# Nanobody mutations against a GNAT family acetyltransferase

The target is a GNAT family acetyltransferase from Rhodospirillales, and the binder is a nanobody.

Target sequence: MKIIGFRAEHLENLTLQPAQSDMARYMSQSYGTALAQSGNAFTAIKGGRVLGCAGVELIWANRGIAWSLLGKMTGPEMLGIHRRVSEFLNKQSLRRIEMTVDAAHTAGHRWARMLGFQLEGRLQAYTPEGRDCDLYARIKR

Starting nanobody, with residues numbered sequentially along the chain: QVQLVESGGGLVQAGGSLRLSCAASGFTSNPNYMAWYRQAPGKEREWVAAIDTITGAIKYADSVKGRFTISRDNAKNTVYLQMNSLKPEDTAVYYCYVFKGFFYWGQGTQVTVSA

Predicted starting complex, target first:
């Protein structure tokens, strides 16, 4: 598994996991370009296949939102992704990193906790389709 | 479908003012964060101003503090950026940015400040 800087064209070679499939309609060329312009995102590649992309977008100074876009992968590949995301998050100098998880996405909640995020609250009727999410934060003192 | 519609950009002399608007539609409830970013040619995006709609907290980049004001009309789900005492270095494309489970970006509106 290789880690390289995220580029918008990496999204063209990524078929999202079913849990993220509703995000695909927002993944335009301009969306990928905007994410890449932060300079704070990476892509995981194995054998020419994009496994996933992840990064942190700033809201304001010392506060960001973690995001990930994941493809189909094996258990060992997901373990590798987890390790690289953990390293990436540990290197962030931000006081606060947030993320949201769809309330029904059990694996996402487990992964958020494994990454060191802590639950802060329920966001009711949060998605465009009206589903609840949970807000998680990772604090660096 | 989520849509962000930006307006209010234009050409203005230094010292002048502009008011940018961003109308957000397609949300079932209020977004978590509404913000303005800007990008000048050849530079990375620069965060300008943001409002956390959960706590009501407002923050500005140091370069615009005291000159720009972000505000929100909850009834219209619209965020505004009042830009006063504009300088040539404020020249950029200004983007509306909303986060609610996903990042949503407007198309951008050009602001040009002549000397």
């Amino acid at each position: 598994m290789k880690i390289i800087g995220f580029r918008a064209e990496h999204l063209e070679n990524l078929t999202l996991q079913p849990a993220q499939s509703d995000m695909a309609r927002y993944m335009s060329q301009s969306y990928g370009t905007a994410l890449a312009q932060s300079g704070n995102a990476f892509t995981a590649i194995k054998g020419g296949r994009v496994l996933g992309c992840a990064g942190v977008e700033l809201i304001w100074a010392n506060r960001g939102i973690a995001w990930s876009l994941l493809g189909k992968m094996t258990g060992p590949e997901m373990l590798g992704i987890h390790r690289r995301v953990s390293e990436f998050l540990n290197k962030q100098s931000l006081r606060r990193i947030e993320m949201t998880v769809d309330a029904a996405h059990t694996a996402g909640h487990r992964w958020a906790r494994m990454l060191g995020f802590q639950l802060e609250g329920r966001l009711q009727a949060y998605t465009p389709e009206g589903r609840d999410c949970d807000l998680y934060a990772r604090i660096k003192r | 479908q989520v849509q962000l519609v930006e307006s209010g950009g234009g050409l203005v002399q230094a010292g002048g003012s502009l008011r940018l608007s961003c109308a957000a539609s397609g949300f079932t409830s209020n977004p978590n964060y509404m913000a303005w970013y800007r990008q000048a040619p050849g530079k990375e995006r620069e965060w300008v101003a943001a409002i956390d709609t959960i706590t009501g907290a407002i923050k500005y980049a140091d370069s615009v503090k005291g000159r720009f004001t972000i505000s929100r009309d909850n009834a219209k789900n619209t965020v505004y950026l009042q830009m006063n005492s504009l300088k040539p270095e404020d020249t950029a494309v200004y983007y509306c940015y909303v986060f609610k489970g996903f990042f949503y970006w407007g198309q951008g509106t050009q602001v040009t400040v002549s000397a």

Every structure and every outcome below is a computer prediction; no binding has been measured in an assay.

## F99Y

The first mutant replaces Phe99, in the binder's CDR3 loop, with tyrosine, and the mutation is predicted to be inconsequential. Phe99 packs against Ile65 and Thr100, both on strands of the target. Tyr99 keeps those contacts and adds a hydrogen bond to Thr100, while the backbone of the binder's Val2 gains one to the target's Tyr26. Tyrosine is phenylalanine plus a hydroxyl, so the ring can go on doing the same job; the extra hydrogen bonds bring no clear predicted gain. The starting design remains the best design so far.

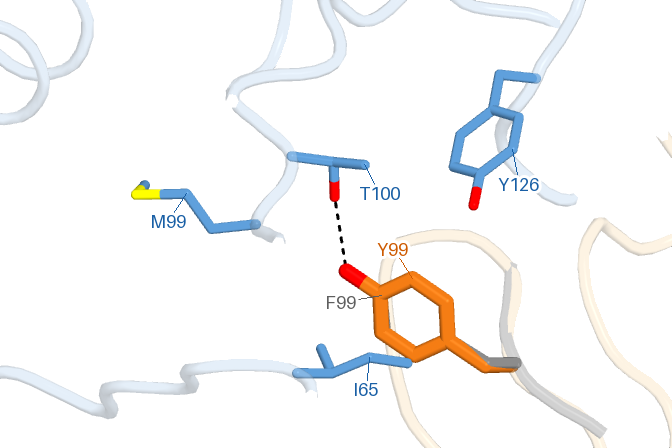
F99Y: the old Phe99 side chain in gray and the new Tyr99 in orange, with the target's Ile65, Met99, Thr100 and Tyr126 in blue. Each close-up shows one of several predicted models, with close polar atoms joined by dashes; the text follows the consensus of the predictions, so the two can differ.

## K100A

Next door in CDR3, Lys100 becomes alanine. The interface with the target is predicted to be far more stable after K100A. Lys100 lies against Tyr126, in a target loop, and has no acidic partner among its contacts. Ala100 only grazes Tyr126, Thr127 and Pro128. Around it, the binder's Phe27 and Tyr104 now pack on Pro128, and the backbone of Val2 hydrogen-bonds to Tyr26. A likely reason is that a small, uncharged side chain suits this spot better than a long, charged one. K100A is carried forward, so the best design so far now has Ala100.

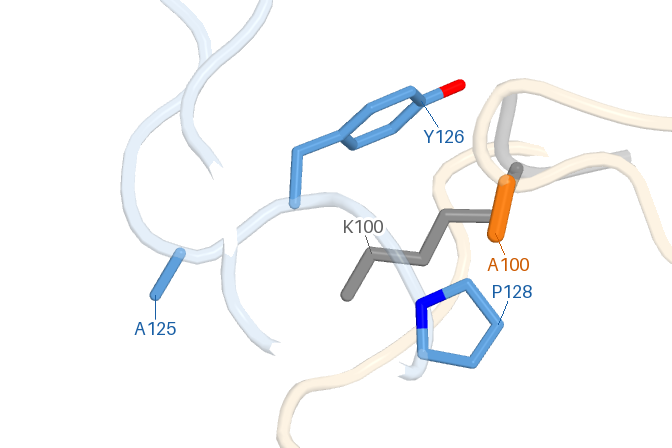
K100A: Lys100 and its replacement Ala100, beside the target's Ala125, Tyr126 and Pro128.

## A100Y with Y104F

This mutant carries two CDR3 mutations: Ala100 becomes tyrosine and Tyr104 becomes phenylalanine. With both in place, predicted binding comes out weaker than for the best design so far. Tyr100 gains plenty: hydrogen bonds to the backbone of Ala125 and Thr127, and packing on Tyr126, Thr127 and Pro128. Phe104 still packs on Tyr26 and Pro128, as Tyr104 did. Elsewhere, though, Val2 loses its contacts with Tyr26, and Phe27 leaves Pro128. The bulk of Tyr100 may be what disturbs these neighbors, but the two mutations are not separated here. Neither is kept.

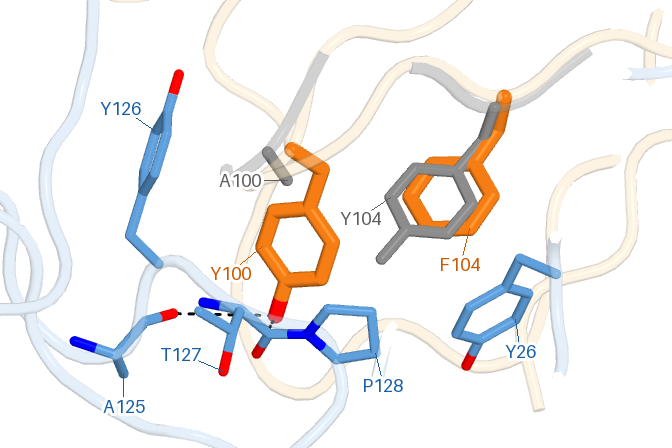
A100Y and Y104F: old and new side chains near the target's Tyr26, Ala125, Tyr126, Thr127 and Pro128.

## K59L

In CDR2, Lys59 becomes leucine, a mutation predicted to be detrimental. Both side chains pack on Trp60, a strand residue of the target, so the local contact survives. What disappears is a hydrogen bond some distance away, from the backbone of the binder's Gly101 to Tyr126. Leucine also lacks lysine's positive charge, which can sit favorably against an aromatic ring such as Trp60's; that may be part of the cost. Lys59 stays in the best design so far.

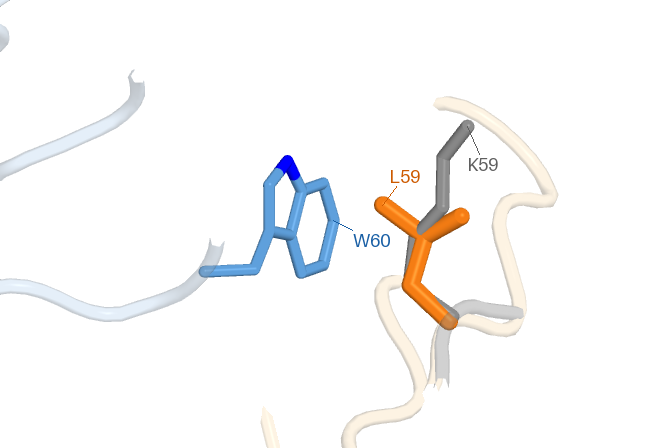
K59L: Lys59 and its replacement Leu59, with the target's Trp60.

## A50I with A100W

Two alanines grow at once: Ala50 in CDR2 becomes isoleucine, and Ala100 in CDR3 becomes tryptophan. The interface is predicted to be far less stable with this pair. In the best design so far, Ala50 packs on the target's Trp60 and Ala100 grazes the loop from Tyr126 to Pro128. For the mutant, the model cannot place the binder reliably, so its new contacts cannot be read. Added bulk at either position could be to blame, and this mutant alone cannot say which. Both alanines remain.

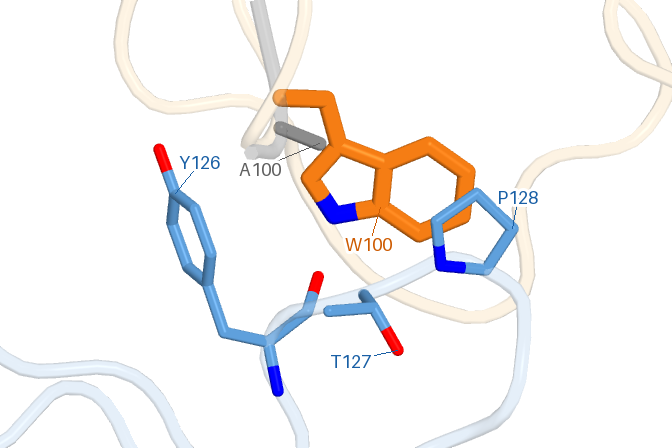
A100W, from the mutant that also carries A50I: Ala100 and Trp100 near the target's Tyr126, Thr127 and Pro128.

## A100W

Here Ala100 becomes tryptophan on its own, with Ala50 untouched. Predicted binding comes out far weaker than for the best design so far. Trp100 packs squarely on Tyr126, where Ala100 made only light contact, but the binder's Phe27 loses its packing on Pro128. Position 100 seems to have little room for a large side chain, even one that finds an aromatic partner. This mutation alone is enough for a large predicted loss, which leaves the effect of A50I in the previous mutant unknown. Ala100 is retained.

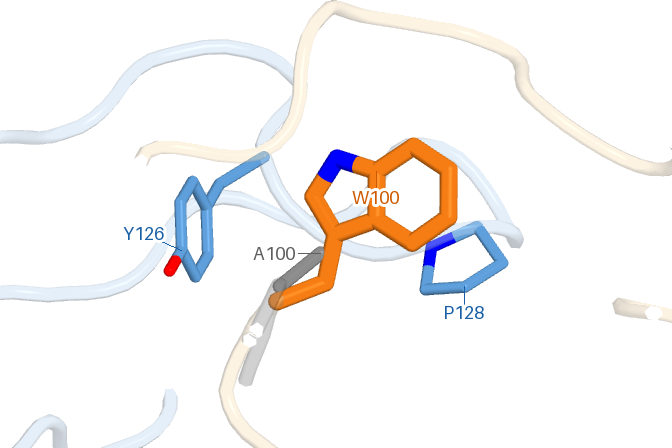
A100W alone: Ala100 and Trp100 beside the target's Tyr126 and Pro128.

## F102L

Phe102, also in CDR3, becomes leucine, and the prediction is detrimental. Phe102 packs on Met23, in a target helix. Leu102 reaches more residues, touching Met23, Tyr26, Met27 and Tyr31, so the contacts do not explain the loss. One possibility is that the flat aromatic ring fills this greasy, partly aromatic surface better than leucine's branched chain. The best design so far keeps Phe102.

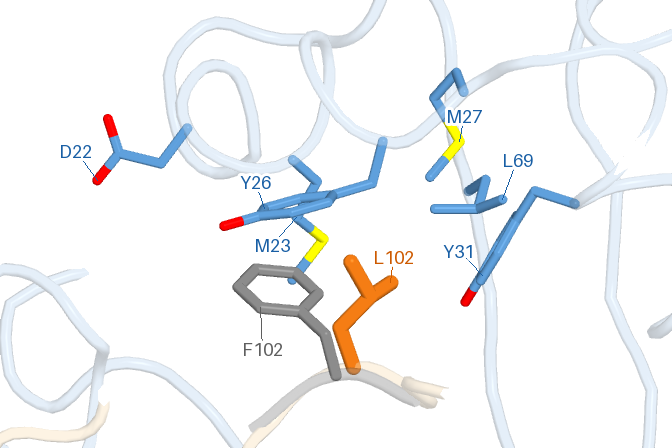
F102L: Phe102 and Leu102 among the target's Asp22, Met23, Tyr26, Met27, Tyr31 and Leu69.

## A57E with F102L

The same leucine at position 102 is now joined by a CDR2 mutation, Ala57 to glutamate. The interface is predicted to be about as stable as before. Leu102 makes the same contacts as when it was alone, with Met23, Tyr26, Met27 and Tyr31. Ala57 had only skimmed Trp60, whereas Glu57 of the binder packs on it. Since F102L alone is predicted to be worse, A57E may offset that loss, perhaps because its longer side chain covers more of Trp60. A57E is never tried by itself, so this stays tentative, and neither mutation is carried forward.

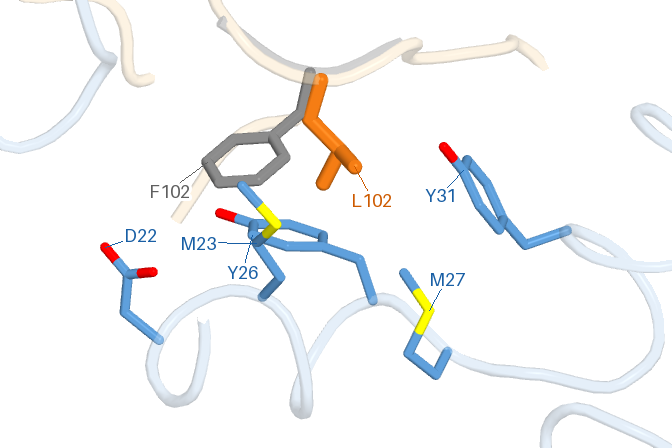
F102L, from the mutant that also carries A57E: Phe102 and Leu102 near the target's Asp22, Met23, Tyr26, Met27 and Tyr31.

## Y97W

Tyr97, at the start of CDR3, becomes tryptophan. With this mutation, predicted binding comes out about equal to that of the best design so far. Tyr97 lightly touches the target's Glu57 and Ile59; Trp97 lightly touches Leu58 and Ile65 instead. Nearby, Thr28 gains a hydrogen bond to the backbone of Pro128, and Phe99 packs on Tyr126. One large aromatic replaces another at the margin of the interface, which may be why little changes. Tyr97 stays.

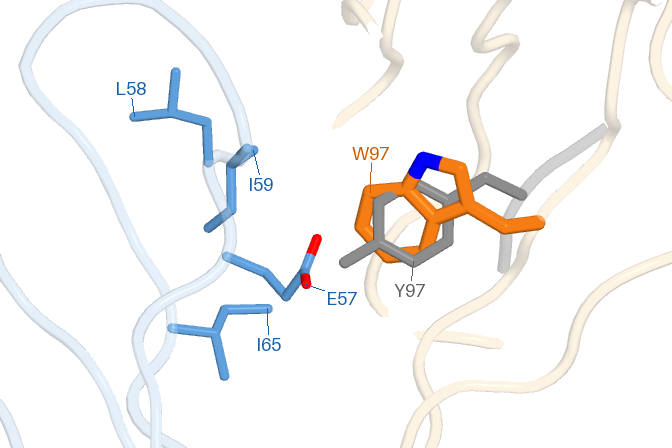
Y97W: Tyr97 and Trp97 near the target's Glu57, Leu58, Ile59 and Ile65.

## T28F

In CDR1, Thr28 becomes phenylalanine, a mutation predicted to be detrimental. The Thr28 side chain hydrogen-bonds to the backbone of Thr127 and Gly130, in a target loop. Phe28 packs on Pro128 instead, and Val2 no longer packs on Tyr26. A phenylalanine side chain cannot form conventional hydrogen bonds, so it plausibly gives up more than its new packing returns. The best design so far still has Thr28.

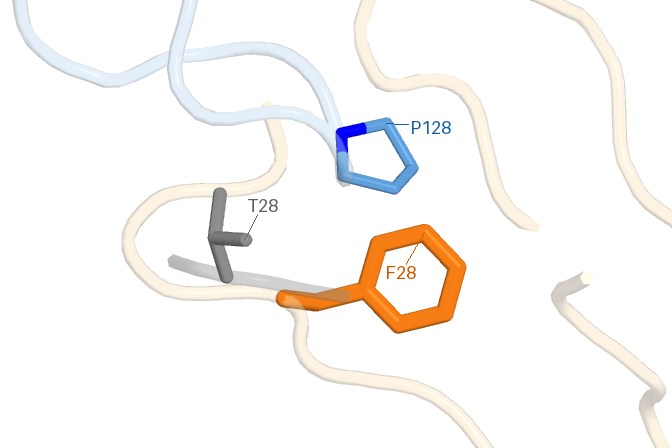
T28F: the old binder laid onto the new pose, showing position 28 and the target's Pro128.

## F103R

Phe103, in CDR3, becomes arginine. The interface is predicted to be far less stable with this mutation. Phe103 packs on Glu57, Ile65 and Trp67 of the target, and its backbone hydrogen-bonds to Tyr31. No dependable pose emerges for the mutant, so whether Arg103 ever pairs with the acidic Glu57 cannot be told. The likely difficulty is placing a long, charged chain where a greasy ring sat against Ile65 and Trp67. Phe103 is kept.

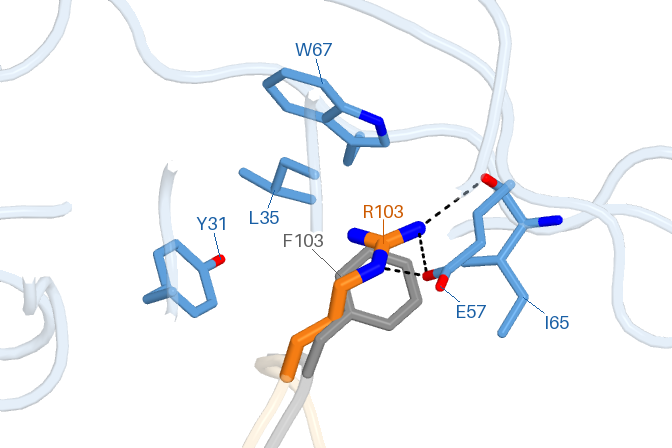
F103R: Phe103 and Arg103 near the target's Tyr31, Leu35, Glu57, Ile65 and Trp67.

## D52N with F102Y

Asp52 in CDR2 becomes asparagine, and Phe102 in CDR3 becomes tyrosine. Together they give predicted binding far weaker than that of the best design so far. Asp52 packs on the target's Trp60 and forms a salt bridge with Arg63; Phe102 packs on Met23. The mutant's pose is too uncertain for its contacts to be read. Asparagine has no negative charge, so it cannot maintain the salt bridge, which is a plausible source of trouble. Still, F102Y may contribute, and nothing here divides the blame. Both original residues remain.

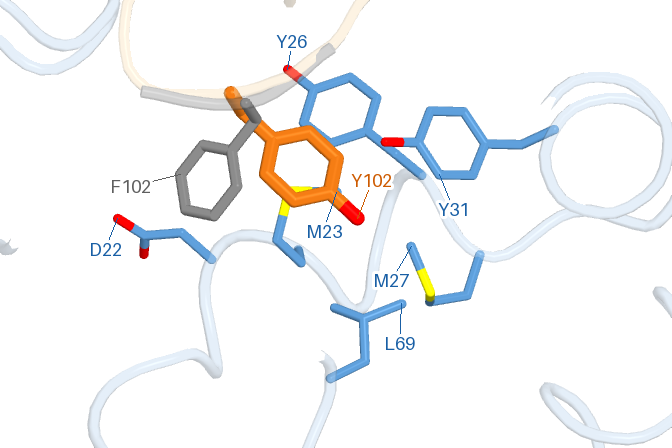
F102Y, from the mutant that also carries D52N: the variant laid onto the earlier design's pose, with the target's Asp22, Met23, Tyr26, Met27, Tyr31 and Leu69.

## Y33E

Tyr33, in CDR1, becomes glutamate, and the prediction is strongly detrimental. Tyr33 packs on Ile59, a greasy strand residue of the target. With Glu33 the model settles on no trustworthy arrangement, so there are no new contacts to compare. A negative charge facing Ile59 would gain little and would have to give up water, which probably makes it a poor substitute for an aromatic ring. Tyr33 stays in the best design so far.

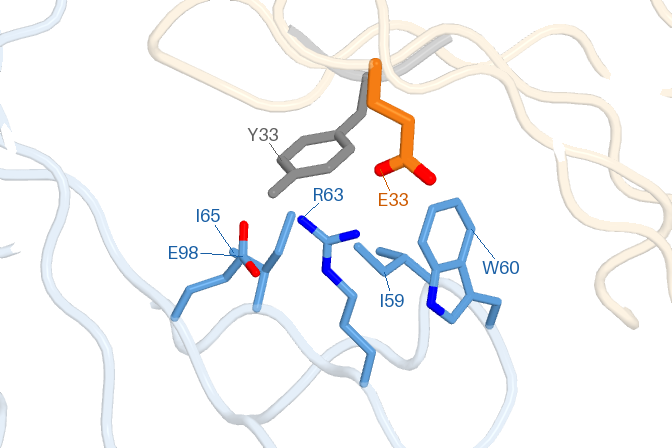
Y33E: the variant laid onto the earlier design's pose, with the target's Ile59, Trp60, Arg63, Ile65 and Glu98.

## Y104T

Tyr104, near the end of CDR3, becomes threonine. The interface is predicted to be less stable after this mutation. Tyr104 packs on Tyr26 and Pro128, while Thr104 has no lasting contact with the target. Phe102 shifts to cover both of those residues, and Thr28 gains a hydrogen bond to the backbone of Pro128. Against that, the backbone hydrogen bonds of Val2 to Tyr26 and Phe103 to Tyr31 are lost, as is Phe27's packing on Pro128. Threonine is probably too small to fill the space of the ring. Tyr104 is retained.

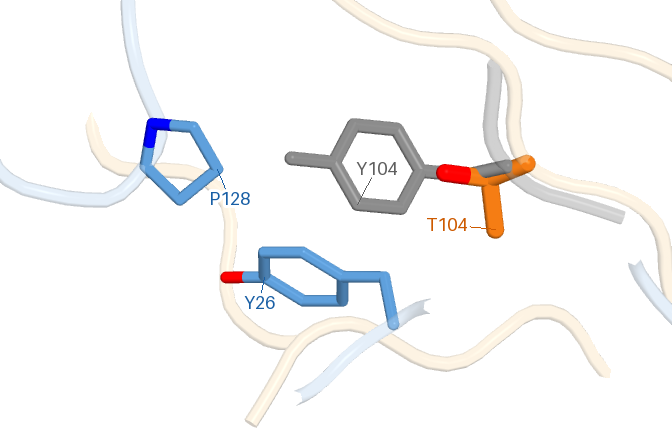
Y104T: Tyr104 and Thr104 beside the target's Tyr26 and Pro128.

## F103G

Position 103 changes again, this time from phenylalanine to glycine. Predicted binding comes out weaker than for the best design so far. The backbone hydrogen bond to Tyr31 survives, but all packing on Glu57, Ile65 and Trp67 goes with the side chain. New hydrogen bonds form elsewhere, from Thr28 to Pro128 and from Arg45 to the target's Gln37, without making up the predicted loss. The ring itself, and not just the backbone, therefore appears to matter. Phe103 remains.

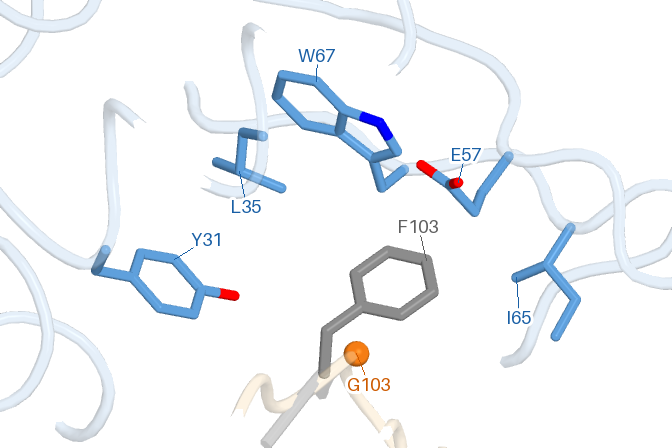
F103G: Phe103 and Gly103 near the target's Tyr31, Leu35, Glu57, Ile65 and Trp67.

## T28G with D52Y

Thr28 in CDR1 becomes glycine, and Asp52 in CDR2 becomes tyrosine. This double mutant is predicted to be strongly detrimental. Gly28 loses the side-chain hydrogen bonds to Thr127 and Gly130 and merely brushes the loop. Tyr52 packs on Trp60, Arg63 and Glu98 and hydrogen-bonds to the last two, yet it cannot replace the salt bridge between Asp52 and Arg63. Losing that charge pairing may weigh heavily, though the contribution of each mutation is unresolved. Neither is carried forward.

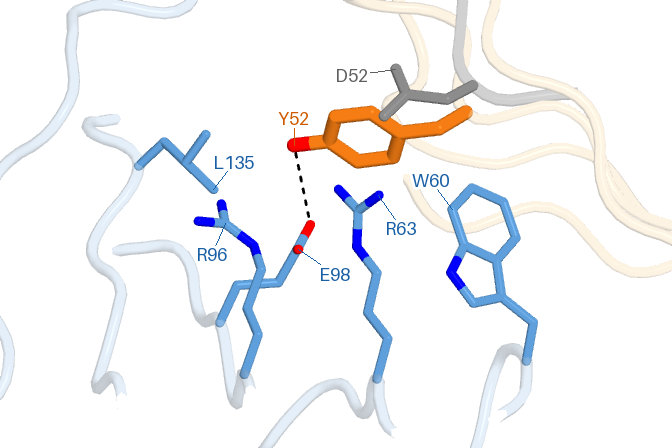
D52Y, from the mutant that also carries T28G: Asp52 and Tyr52 near the target's Trp60, Arg63, Arg96, Glu98 and Leu135.

## T28E with T55G

Thr28 becomes glutamate, and Thr55, in CDR2, becomes glycine. The interface is predicted to be more stable with the pair. Glu28 makes a backbone-to-backbone hydrogen bond with Pro128 and packs on Glu129 and Gly130. Position 55 has no lasting target contact before or after. Elsewhere, Tyr33 and Ala57 now pack on Trp60 and Ile54 packs on Leu123, while Asn32 and Gly101 lose their hydrogen bonds to Tyr126. The wider CDR2 contact may help, but the contacts do not show which mutation is responsible. Both are carried forward, joining Ala100 in the best design so far.

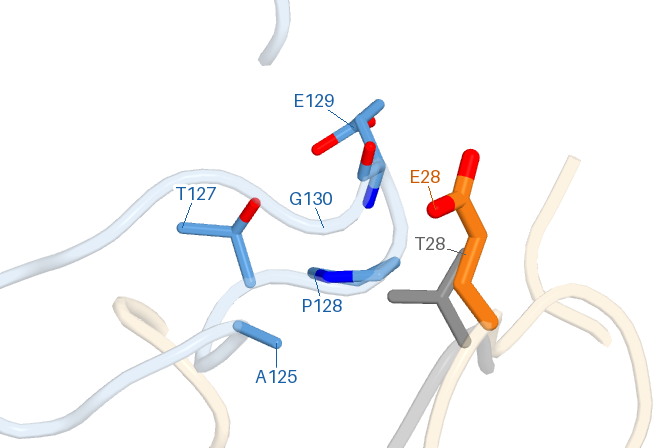
T28E, from the mutant that also carries T55G: Thr28 and Glu28 near the target's Ala125, Thr127, Pro128, Glu129 and Gly130.

## F103T

Phe103 becomes threonine in the updated design, and predicted binding comes out weaker than for the best design so far. Phe103 now packs on Leu35 as well as Glu57, Ile65 and Trp67. Thr103 keeps the backbone hydrogen bond to Tyr31 and adds one from its side chain, but packs only on Trp67. The small, partly polar side chain probably covers too little of this greasy patch. Phe103 stays.

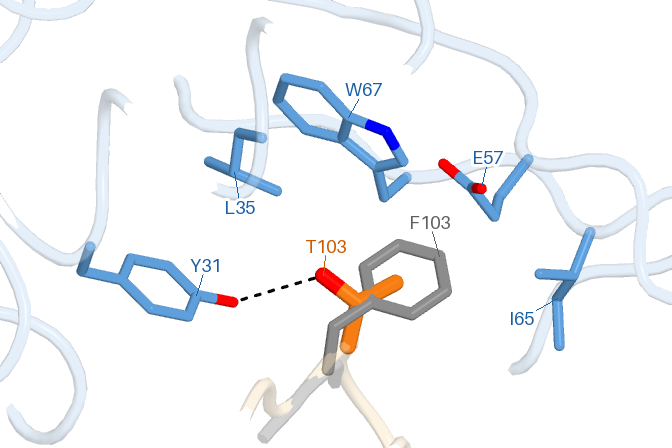
F103T: Phe103 and Thr103 near the target's Tyr31, Leu35, Glu57, Ile65 and Trp67.

## The best design overall

The best design of all is the starting nanobody with K100A, T28E and T55G. It is predicted to bind far better than the start, and its modelled pose is a confident one.

Final nanobody: QVQLVESGGGLVQAGGSLRLSCAASGFESNPNYMAWYRQAPGKEREWVAAIDTIGGAIKYADSVKGRFTISRDNAKNTVYLQMNSLKPEDTAVYYCYVFAGFFYWGQGTQVTVSA

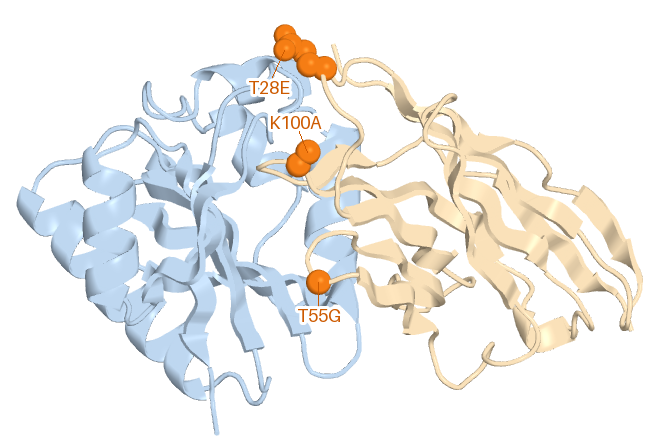
The whole final complex, with the target in pale blue, the binder in pale orange, and the side chains that differ from the start as orange spheres.

## What this target wants from a binder

The predictions favor an aromatic core in CDR3. Phe103 is the clearest case: arginine, glycine and threonine are all predicted to be worse against Ile65, Trp67 and their neighbors. Phe102 also looks worth keeping, although A57E may compensate for leucine there. Tyr104 is favored over threonine beside Tyr26 and Pro128, while position 99 appears to accept phenylalanine or tyrosine.

Position 100 calls for something small. Alanine is predicted to be far better than lysine, and tryptophan alone is a large step back; tyrosine points the same way, though it was tested only alongside Y104F.

Around Trp60 and Arg63, the predictions favor keeping Lys59 and the acidic Asp52. Both mutants that lack Asp52 fare far worse, but each carries a second mutation. Tyr33 should stay aromatic rather than become acidic, at least on the evidence of glutamate.

At position 28, facing the loop from Thr127 to Gly130, a polar side chain looks better than phenylalanine. Glutamate appears in the best design, but its benefit cannot be separated from that of T55G.

The broader warning is to avoid bulk at position 100 and charge in the greasy patches, and not to judge a mutation by its number of contacts: several mutants gain contacts here and are still predicted to bind less well.